# Reading antibody mutations against a WYL domain-containing protein

The target is a WYL domain-containing protein from Paenibacillaceae, or possibly one domain of it.

Target sequence: MPDKYIGQVIQIIYQDAKGIITKRIIRVWKIVDGKAIAYDFDKKARRPFRVDRILAVRPVGNPYAS

Starting antibody Fv, numbered sequentially along each chain: VH: QVQLQESGPGLVKPSETLSLTCTVSGGSISSSSYAWGWIRQPPGKGLEWIGSIYSGRSAYYNPSLKSRVTISVDTSKNQFSLKMNSMTAADTAVYYCARLSKSYDYSSGISPGRYFDYWGQGTLVTVSS VL: QSALTQPPSVSGAPGQRVAISCTGSSANIGGGMLVHWYQQLPRTAPKLLIYGNSNRPSGVPDRFSGSQSGTSASLVITGLQPEDEADYFCQSLDFDSIYYVFGTGTKVTVL

The predicted pose of the binder on its target:
């Protein structure tokens, strides 16, 4: 759920407007109008991410406990 | 209600190219909400994802097959297709087309993951001399 | 590349409970990727049975339920019926390779 990840560092699989799929590490500040406003650690910039283009989410630093 | 139907040859010679088409009815392939995929199942065995495509975007593929697979969309016919080069006996399988679910449900704020909600009936492709 | 591991077969008498395990890794189920389940009746296409670990699409009886814990997921069928005799496949996403991964499949036999 996107709201539960606000403030956390997460890894996403993202498909951009051209259809290119990449993995990105981001920290979400807020979700507004179907966009996650987040810091993109690879681009070193704050960027909007369309939520409908996020294919998967995984927390960073969530150790494999089991 | 959305329906998918595979069409194409049931017999392919080794080293030749498989070409399959999936016709979509009861919905538009141009929808930005859904991807369209190909999955195969060798006789008596499990399911393997081949690749998927959103209309108007680049396809994305199973890494083990990527070098010989092309998926494309023909919006005028409401169809998407699969080409697979260099067929061998190991590629004998039932080939399914399917619709990939939405990546996000705005009404609930939940990402339900990606799953295949509608499937074609499947078409057997045999690779034999 | 890697499949999710399922038992090859399970069986039960009518009315009994059967459970099907689906075991993955930290790259998929253990990394928080959701698990989906398909029923494949003999000589038919797969049909969506459970999505998002535990959600039933319209028309799926409530005797089918799904759950996830750690690196594994489970499909449970209670009140087993003769028409439940089928192959069952789990599916998830392998986050590392960006690959929709299916389970090895389980044949359910109704005795």
């Amino acid at each position: 759920m996107p709201d539960k990840y606000i403030g956390q560092v997460i890894q996403i699989i993202y498909q951009d407007a051209k259809g290119i799929i990449t993995k990105r590490i981001i920290r979400v500040w807020k979700i507004v109008d179907g966009k996650a406003i987040a810091y993109d650690f690879d681009k070193k910039a704050r960027r909007p991410f369309r939520v409908d283009r996020i294919l998967a989410v995984r927390p960073v630093g969530n150790p494999y406990a089991s | 209600q959305v329906q998918l139907q595979e069409s194409g040859p049931g017999l392919v010679k080794p080293s030749e190219t498989l070409s399959l088409t999936c016709t979509v009815s009861g919905g538009s392939i141009s929808s930005s909400s859904y991807a369209w995929g190909w999955i195969r199942q060798p006789p008596g065995k499990g399911l393997e994802w081949i690749g998927s495509i959103y209309s108007g975007r680049s396809a994305y593929y199973n890494p083990s097959l990527k070098s010989r697979v092309t998926i494309s969309v023909d919006t005028s016919k409401n169809q998407f297709s699969l080409k697979m080069n260099s067929m061998t006996a190991a590629d004998t399988a039932v080939y399914y087309c399917a619709r990939l679910s939405k990546s996000y449900d705005y009404s609930s704020g939940i990402s339900p993951g990606r799953y295949f909600d509608y499937w074609g009936q499947g078409t057997l492709v045999t690779v034999s001399s | 590349q890697s499949a999710l591991t399922q038992p090859p077969s399970v069986s039960g008498a009518p009315g009994q409970r059967v459970a099907i395990s689906c075991t993955g890794s930290s790259a998929n189920i253990g990394g928080g990727m959701l698990v989906h389940w398909y029923q494949q009746l003999p000589r038919t296409a797969p049909k969506l049975l459970i999505y998002g670990n535990s959600n039933r699409p319209s028309g799926v009886p409530d005797r089918f339920s799904g759950s996830q814990s750690g690196t594994s997921a489970s499909l449970v069928i209670t009140g087993l019926q003769p028409e439940d005799e089928a192959d069952y496949f789990c599916q998830s996403l392998d986050f590392d390779s960006i690959y929709y991964v299916f389970g090895t499949g389980t044949k359910v036999t109704v005795l």

All structures and binding effects described here are computed, not measured.

## The heavy-chain loops and CDR-L3

Step 1. What happens when VH Y104F removes a hydroxyl from CDR-H3?

Prediction: Predicted binding is essentially unchanged. Either ring rests against target Val51, so the hydroxyl seems to add little. The starting design is kept.

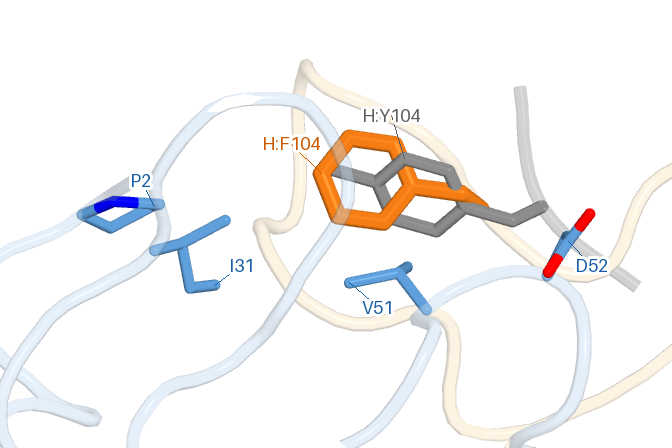
VH Y104F near target Pro2, Ile31, Val51 and Asp52, with the old side chain gray, the new one orange and target residues blue. Throughout, dashed lines are the polar contacts of just the one model drawn; the discussion ignores those that don't recur across predictions.

Step 2. How does VL F95L, exchanging a ring for a branched side chain in CDR-L3, fare?

Prediction: The modelled interface deteriorates sharply. VL Phe95 nestles among target Gln11, Ile12, Ile13, Lys23, Ala56, Val57 and Arg58, and its backbone hydrogen-bonds to that lysine. With leucine, the antibody cannot be placed reliably, perhaps because a smaller side chain covers too little of these strands. Phenylalanine stays.

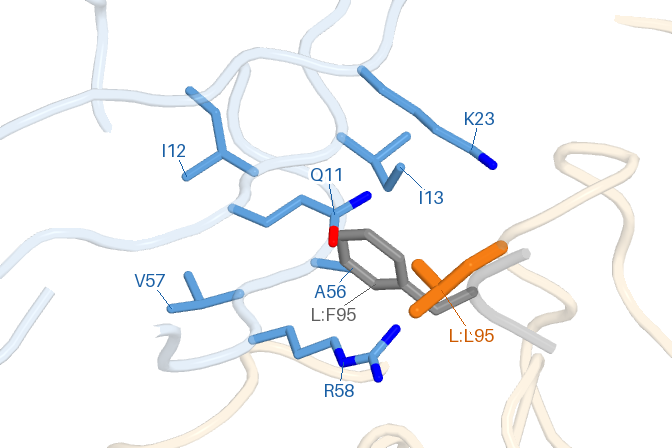
VL F95L among target Gln11, Ile12, Ile13, Lys23, Ala56, Val57 and Arg58.

Step 3. What does VH S58N do by putting an amide into CDR-H2?

Prediction: The modelled interaction is about as strong as before. Serine only grazes target Gln15, Lys18 and Gly19. Asparagine hydrogen-bonds through its backbone to target Gln15, bonds to the Lys18 backbone and lies against Gly19, while VH Tyr106 reaches target Val51. The added contacts bring no evident benefit, and serine is retained.

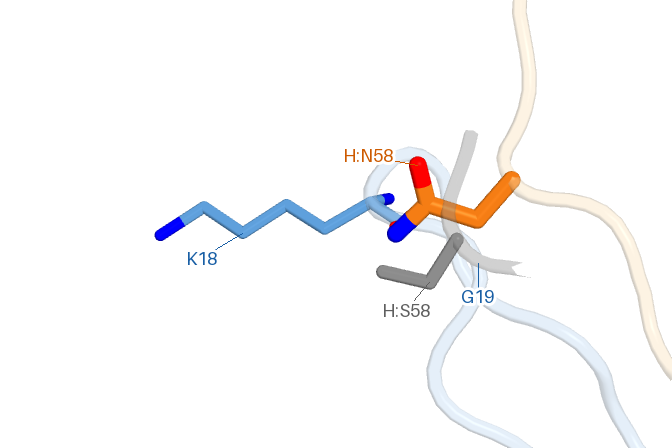
VH S58N beside target Lys18 and Gly19.

Step 4. What follows from lengthening an acidic side chain with VL D96E?

Prediction: The mutation is computed to be roughly neutral. Both acids form a salt bridge with target Arg58 and a backbone hydrogen bond to target Lys23. Glutamate adds a salt bridge to that lysine, possibly offset by its greater flexibility. Aspartate stays.

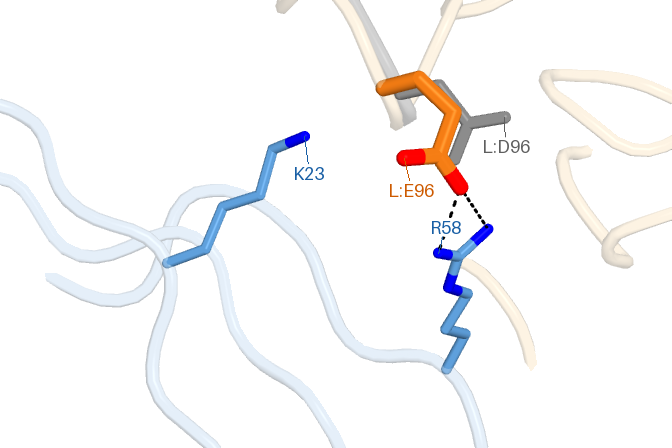
VL D96E with target Lys23 and Arg58.

Step 5. How does the interface respond to VH G113S in CDR-H3?

Prediction: The modelled interface improves. Neither residue touches the target consistently, but the antibody shifts: VH Arg114 gains a hydrogen bond to the target Ile54 backbone, and VH Ser103 loses one to the target Asp52 backbone. Serine may act indirectly by restricting the loop's shape. This becomes the best design so far.

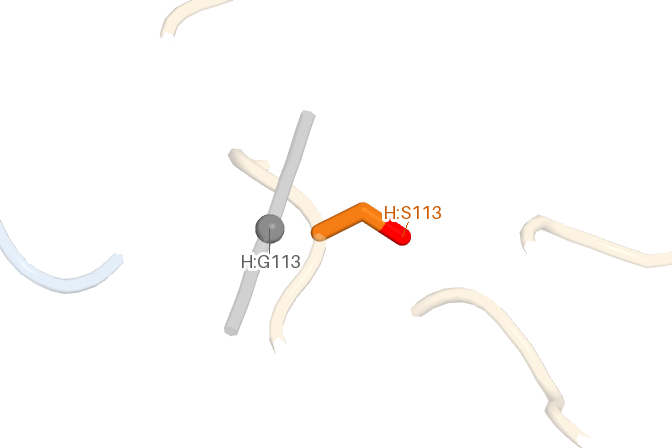
VH G113S, with no target residue near enough to be drawn.

## CDR-H2 and CDR-L3 along the target's strands

Step 6. What is the effect of VH Y60D, which trades a ring for a short acid?

Prediction: Predicted binding is reduced. Both residues touch target Ile21, but hydrogen bonds disappear between the VH Ser58 backbone and target Gln15, and between VH Arg114 and the target Ile54 backbone. A small charged group probably suits this nonpolar neighbor poorly. Tyrosine is kept.

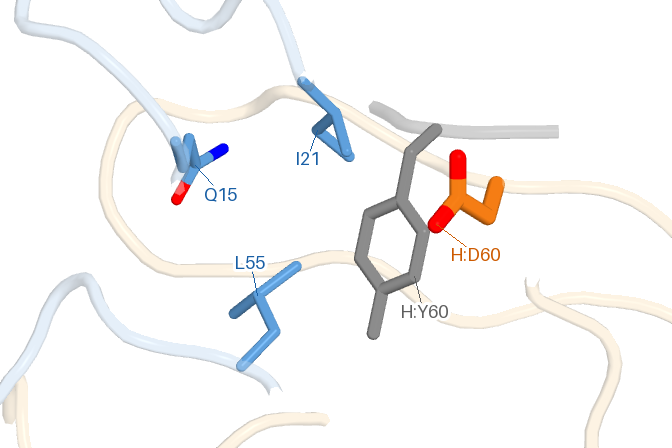
VH Y60D near target Gln15, Ile21 and Leu55.

Step 7. What happens when VH Y54P/R57K alters two CDR-H2 positions together?

Prediction: The modelled interaction gets weaker. In the best design so far, VH Tyr54 leans on target Leu55 and VH Arg57 hydrogen-bonds to target Gln15. Proline and lysine merely brush that glutamine, and VH Arg114 loses its bond to target Ile54. Either mutation could be responsible, and neither is adopted.

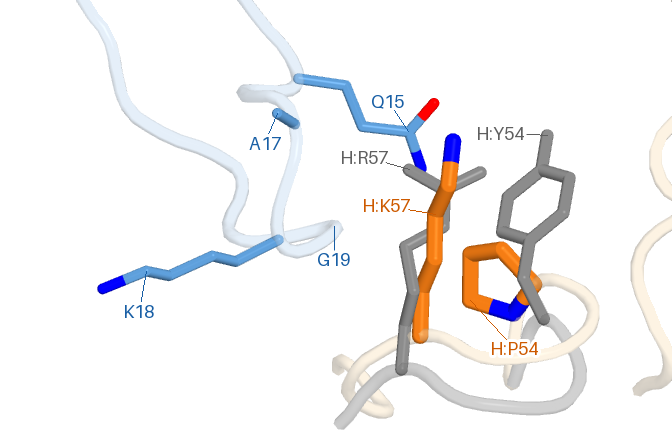
VH Y54P/R57K near target Gln15, Ala17, Lys18 and Gly19, with the old binder laid onto the new pose.

Step 8. How does VH R57H/VL F95M, a mutation in each chain, compare?

Prediction: This design is far less likely to bind, by the model. No dependable bound arrangement emerges, so the fate of the VH Arg57 bond to target Gln15 and of the VL Phe95 contacts cannot be read. This step alone cannot separate the mutations, and both are dropped.

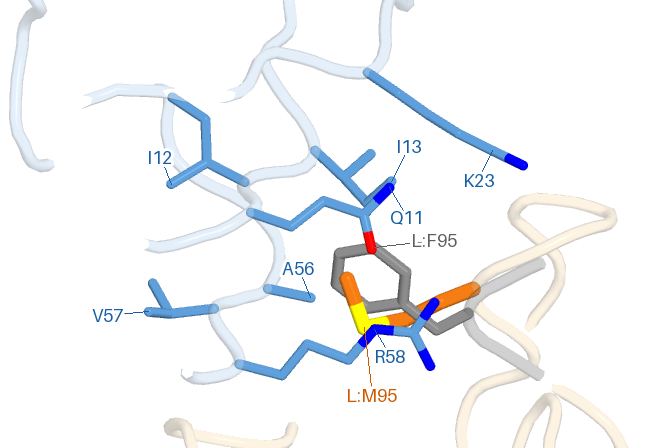
The VL F95M mutation of the pair, with target Gln11 to Ile13, Lys23 and Ala56 to Arg58.

Step 9. What does VL I98K do by bringing a positive charge into CDR-L3?

Prediction: It is computed to be strongly unfavorable. VL Ile98 fits against target Ile13, Ile21 and Lys23, whereas the lysine variant has no trustworthy placement. A charge between nonpolar side chains and beside another lysine is plausibly costly. Isoleucine remains.

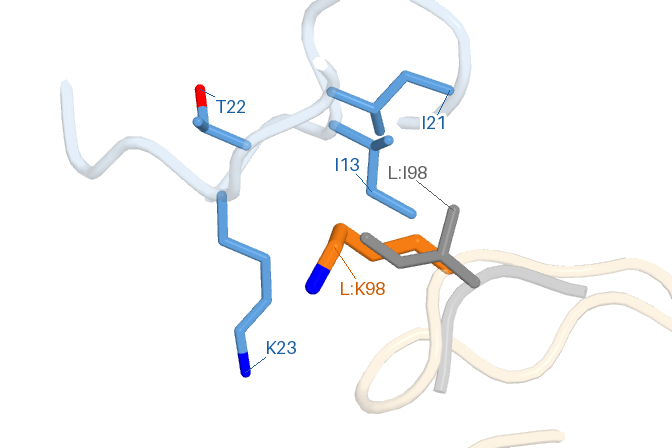
VL I98K beside target Ile13, Ile21, Thr22 and Lys23.

Step 10. What does VL F95M do on its own?

Prediction: Predicted binding is greatly reduced. The broad contact of VL Phe95 with the target's strands gives way to an uncertain complex, so this mutation alone suffices for a loss like that in step 8. Methionine and leucine are both hydrophobic, which suggests that the ring's size and flatness matter too. Phenylalanine is retained.

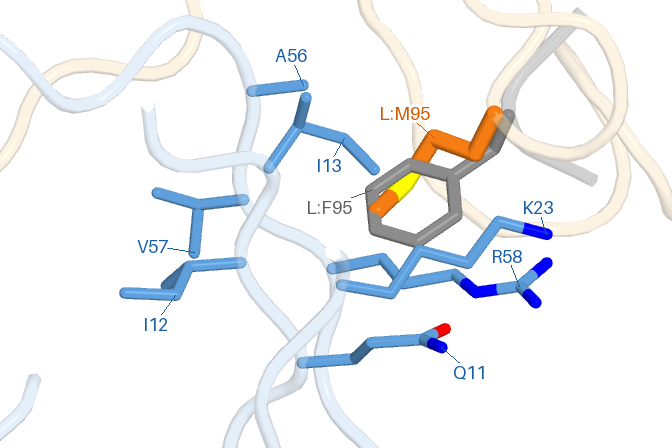
VL F95M among target Gln11 to Ile13, Lys23 and Ala56 to Arg58.

## CDR-H3, CDR-L1 and the surface around target Leu55 to Arg58

Step 11. How does VH G109S/VL M33Q, adding polar groups to CDR-H3 and CDR-L1, fare?

Prediction: The modelled interaction gets stronger. VH Gly109 hydrogen-bonds through its backbone to target Tyr5, while serine bonds to target Asp3. VL Met33 lies against target Arg58, while glutamine bonds to the target Val57 backbone. In addition, VH Ile110 now meets target Ile31, and VH Pro112 meets target Ile54 and Leu55. Closer seating of CDR-H3 may contribute, though neither mutation can be credited alone. Both are carried forward.

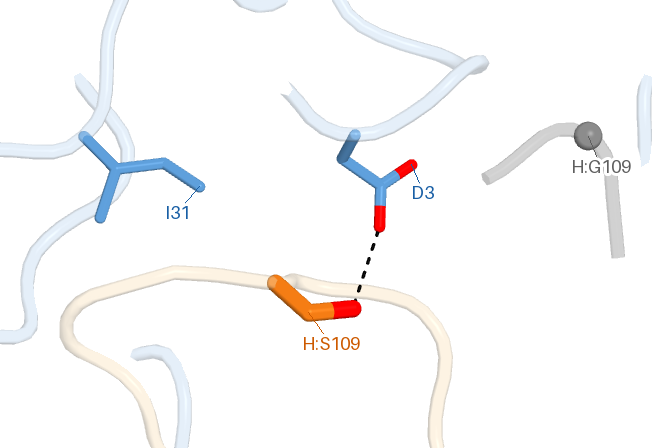
VH G109S near target Asp3 and Ile31, with the old binder laid onto the new pose.

Step 12. What comes of placing an amide in CDR-L3 with VL F95N?

Prediction: The modelled interface deteriorates severely. Phenylalanine spans the patch around target Ile13 and Val57, but asparagine yields no credible complex. Like leucine and methionine, it lacks the aromatic face this site appears to need, and it is discarded.

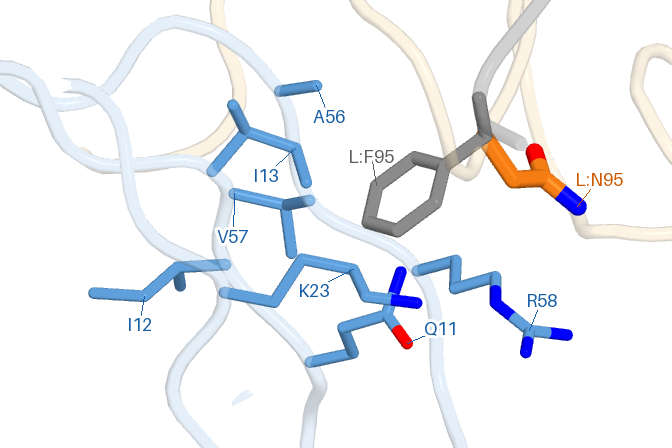
VL F95N with target Gln11 to Ile13, Lys23 and Ala56 to Arg58.

Step 13. What if VL D96Y replaces the acid with a neutral ring?

Prediction: The design is less likely to bind, by the model. Tyrosine keeps the backbone bond to target Lys23 and both touches and hydrogen-bonds to target Arg58, but the salt bridge is gone. VH Tyr60 also loses contact with target Leu55. Since glutamate is tolerated, negative charge seems to be what counts. Aspartate stays.

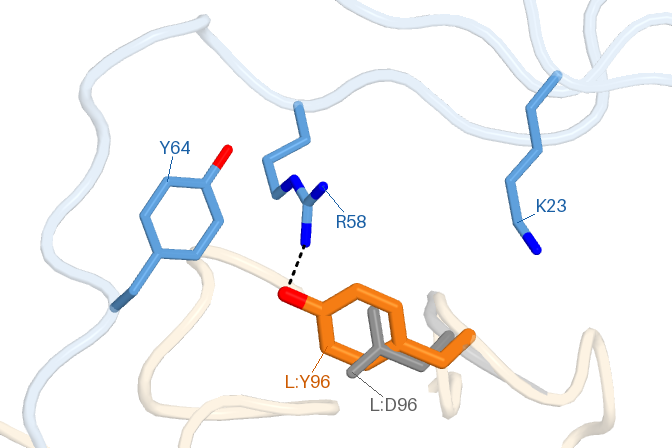
VL D96Y near target Lys23, Arg58 and Tyr64.

Step 14. How does VH Y60N, with a small uncharged side chain, compare?

Prediction: The exchange is computed to be unfavorable. Tyrosine now spans target Ile21 and Leu55, while asparagine reaches only the isoleucine, and VH Arg57 loses a hydrogen bond to the target Asp52 backbone. Together with step 6, this points to loss of the ring more than to charge. Tyrosine remains.

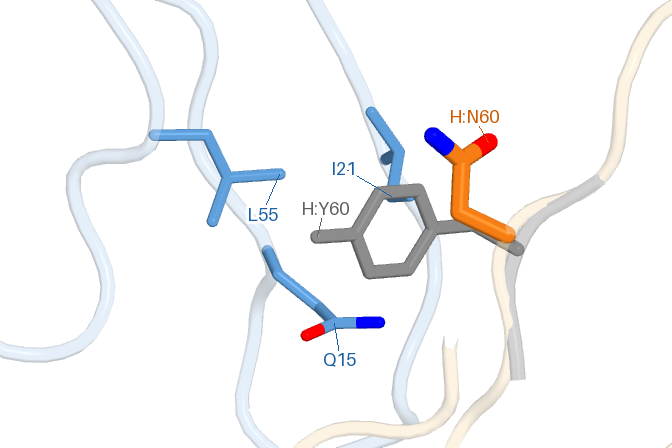
VH Y60N beside target Gln15, Ile21 and Leu55.

Step 15. What happens when VH R114F swaps a charge for a ring in CDR-H3?

Prediction: Predicted binding is improved. Arginine hydrogen-bonds to the target Ile54 backbone and touches target Leu55. Phenylalanine keeps only the leucine contact, while VH Ser111 comes to rest against target Val57. A nonpolar partner for leucine may be worth more than the lost bond. The mutation is kept.

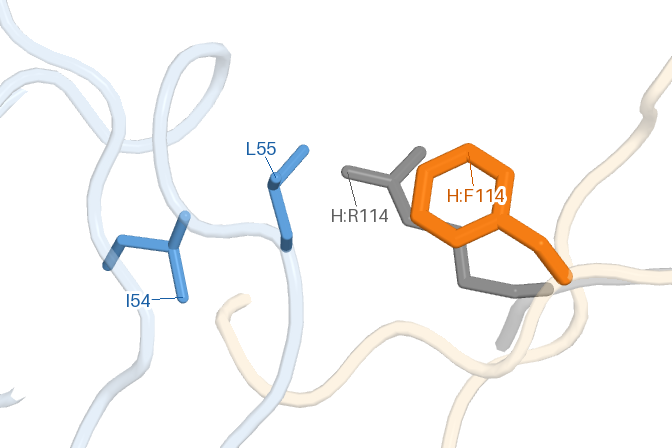
VH R114F next to target Ile54 and Leu55.

## The whole interface

The best design overall carries VH G109S/G113S/R114F and VL M33Q. Its predicted binding is greatly improved over the start, and its interface is modelled with confidence.

Final sequence: VH: QVQLQESGPGLVKPSETLSLTCTVSGGSISSSSYAWGWIRQPPGKGLEWIGSIYSGRSAYYNPSLKSRVTISVDTSKNQFSLKMNSMTAADTAVYYCARLSKSYDYSSSISPSFYFDYWGQGTLVTVSS VL: QSALTQPPSVSGAPGQRVAISCTGSSANIGGGQLVHWYQQLPRTAPKLLIYGNSNRPSGVPDRFSGSQSGTSASLVITGLQPEDEADYFCQSLDFDSIYYVFGTGTKVTVL

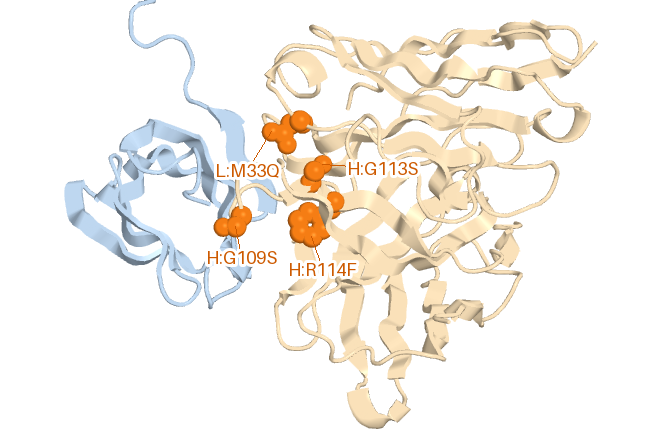
The final complex, with the target pale blue, the binder pale orange and side chains that differ from the start as orange spheres.

On the target's strands, the predictions favor an aromatic VL Phe95, a hydrophobic VL Ile98 and an acid at VL position 96 facing target Arg58. They also favor the rings of VH Tyr60 and VH Phe114 around target Leu55.

In CDR-H3, they favor VH Ser113, perhaps for loop shape, in an arrangement where VH Ile110 and Pro112 meet nonpolar target residues. VH Ser109 and VL Gln33 are favored as a pair, hydrogen-bonding to target Asp3 and the target Val57 backbone respectively.

The predictions argue against nonaromatic replacements for VL Phe95, lysine at VL position 98, losing the charge of VL Asp96, small polar residues at VH position 60, and the VH Y54P/R57K pair. Extra polar contacts alone do not guarantee stronger predicted binding, so preserving the cover over the target's nonpolar surface appears to come first.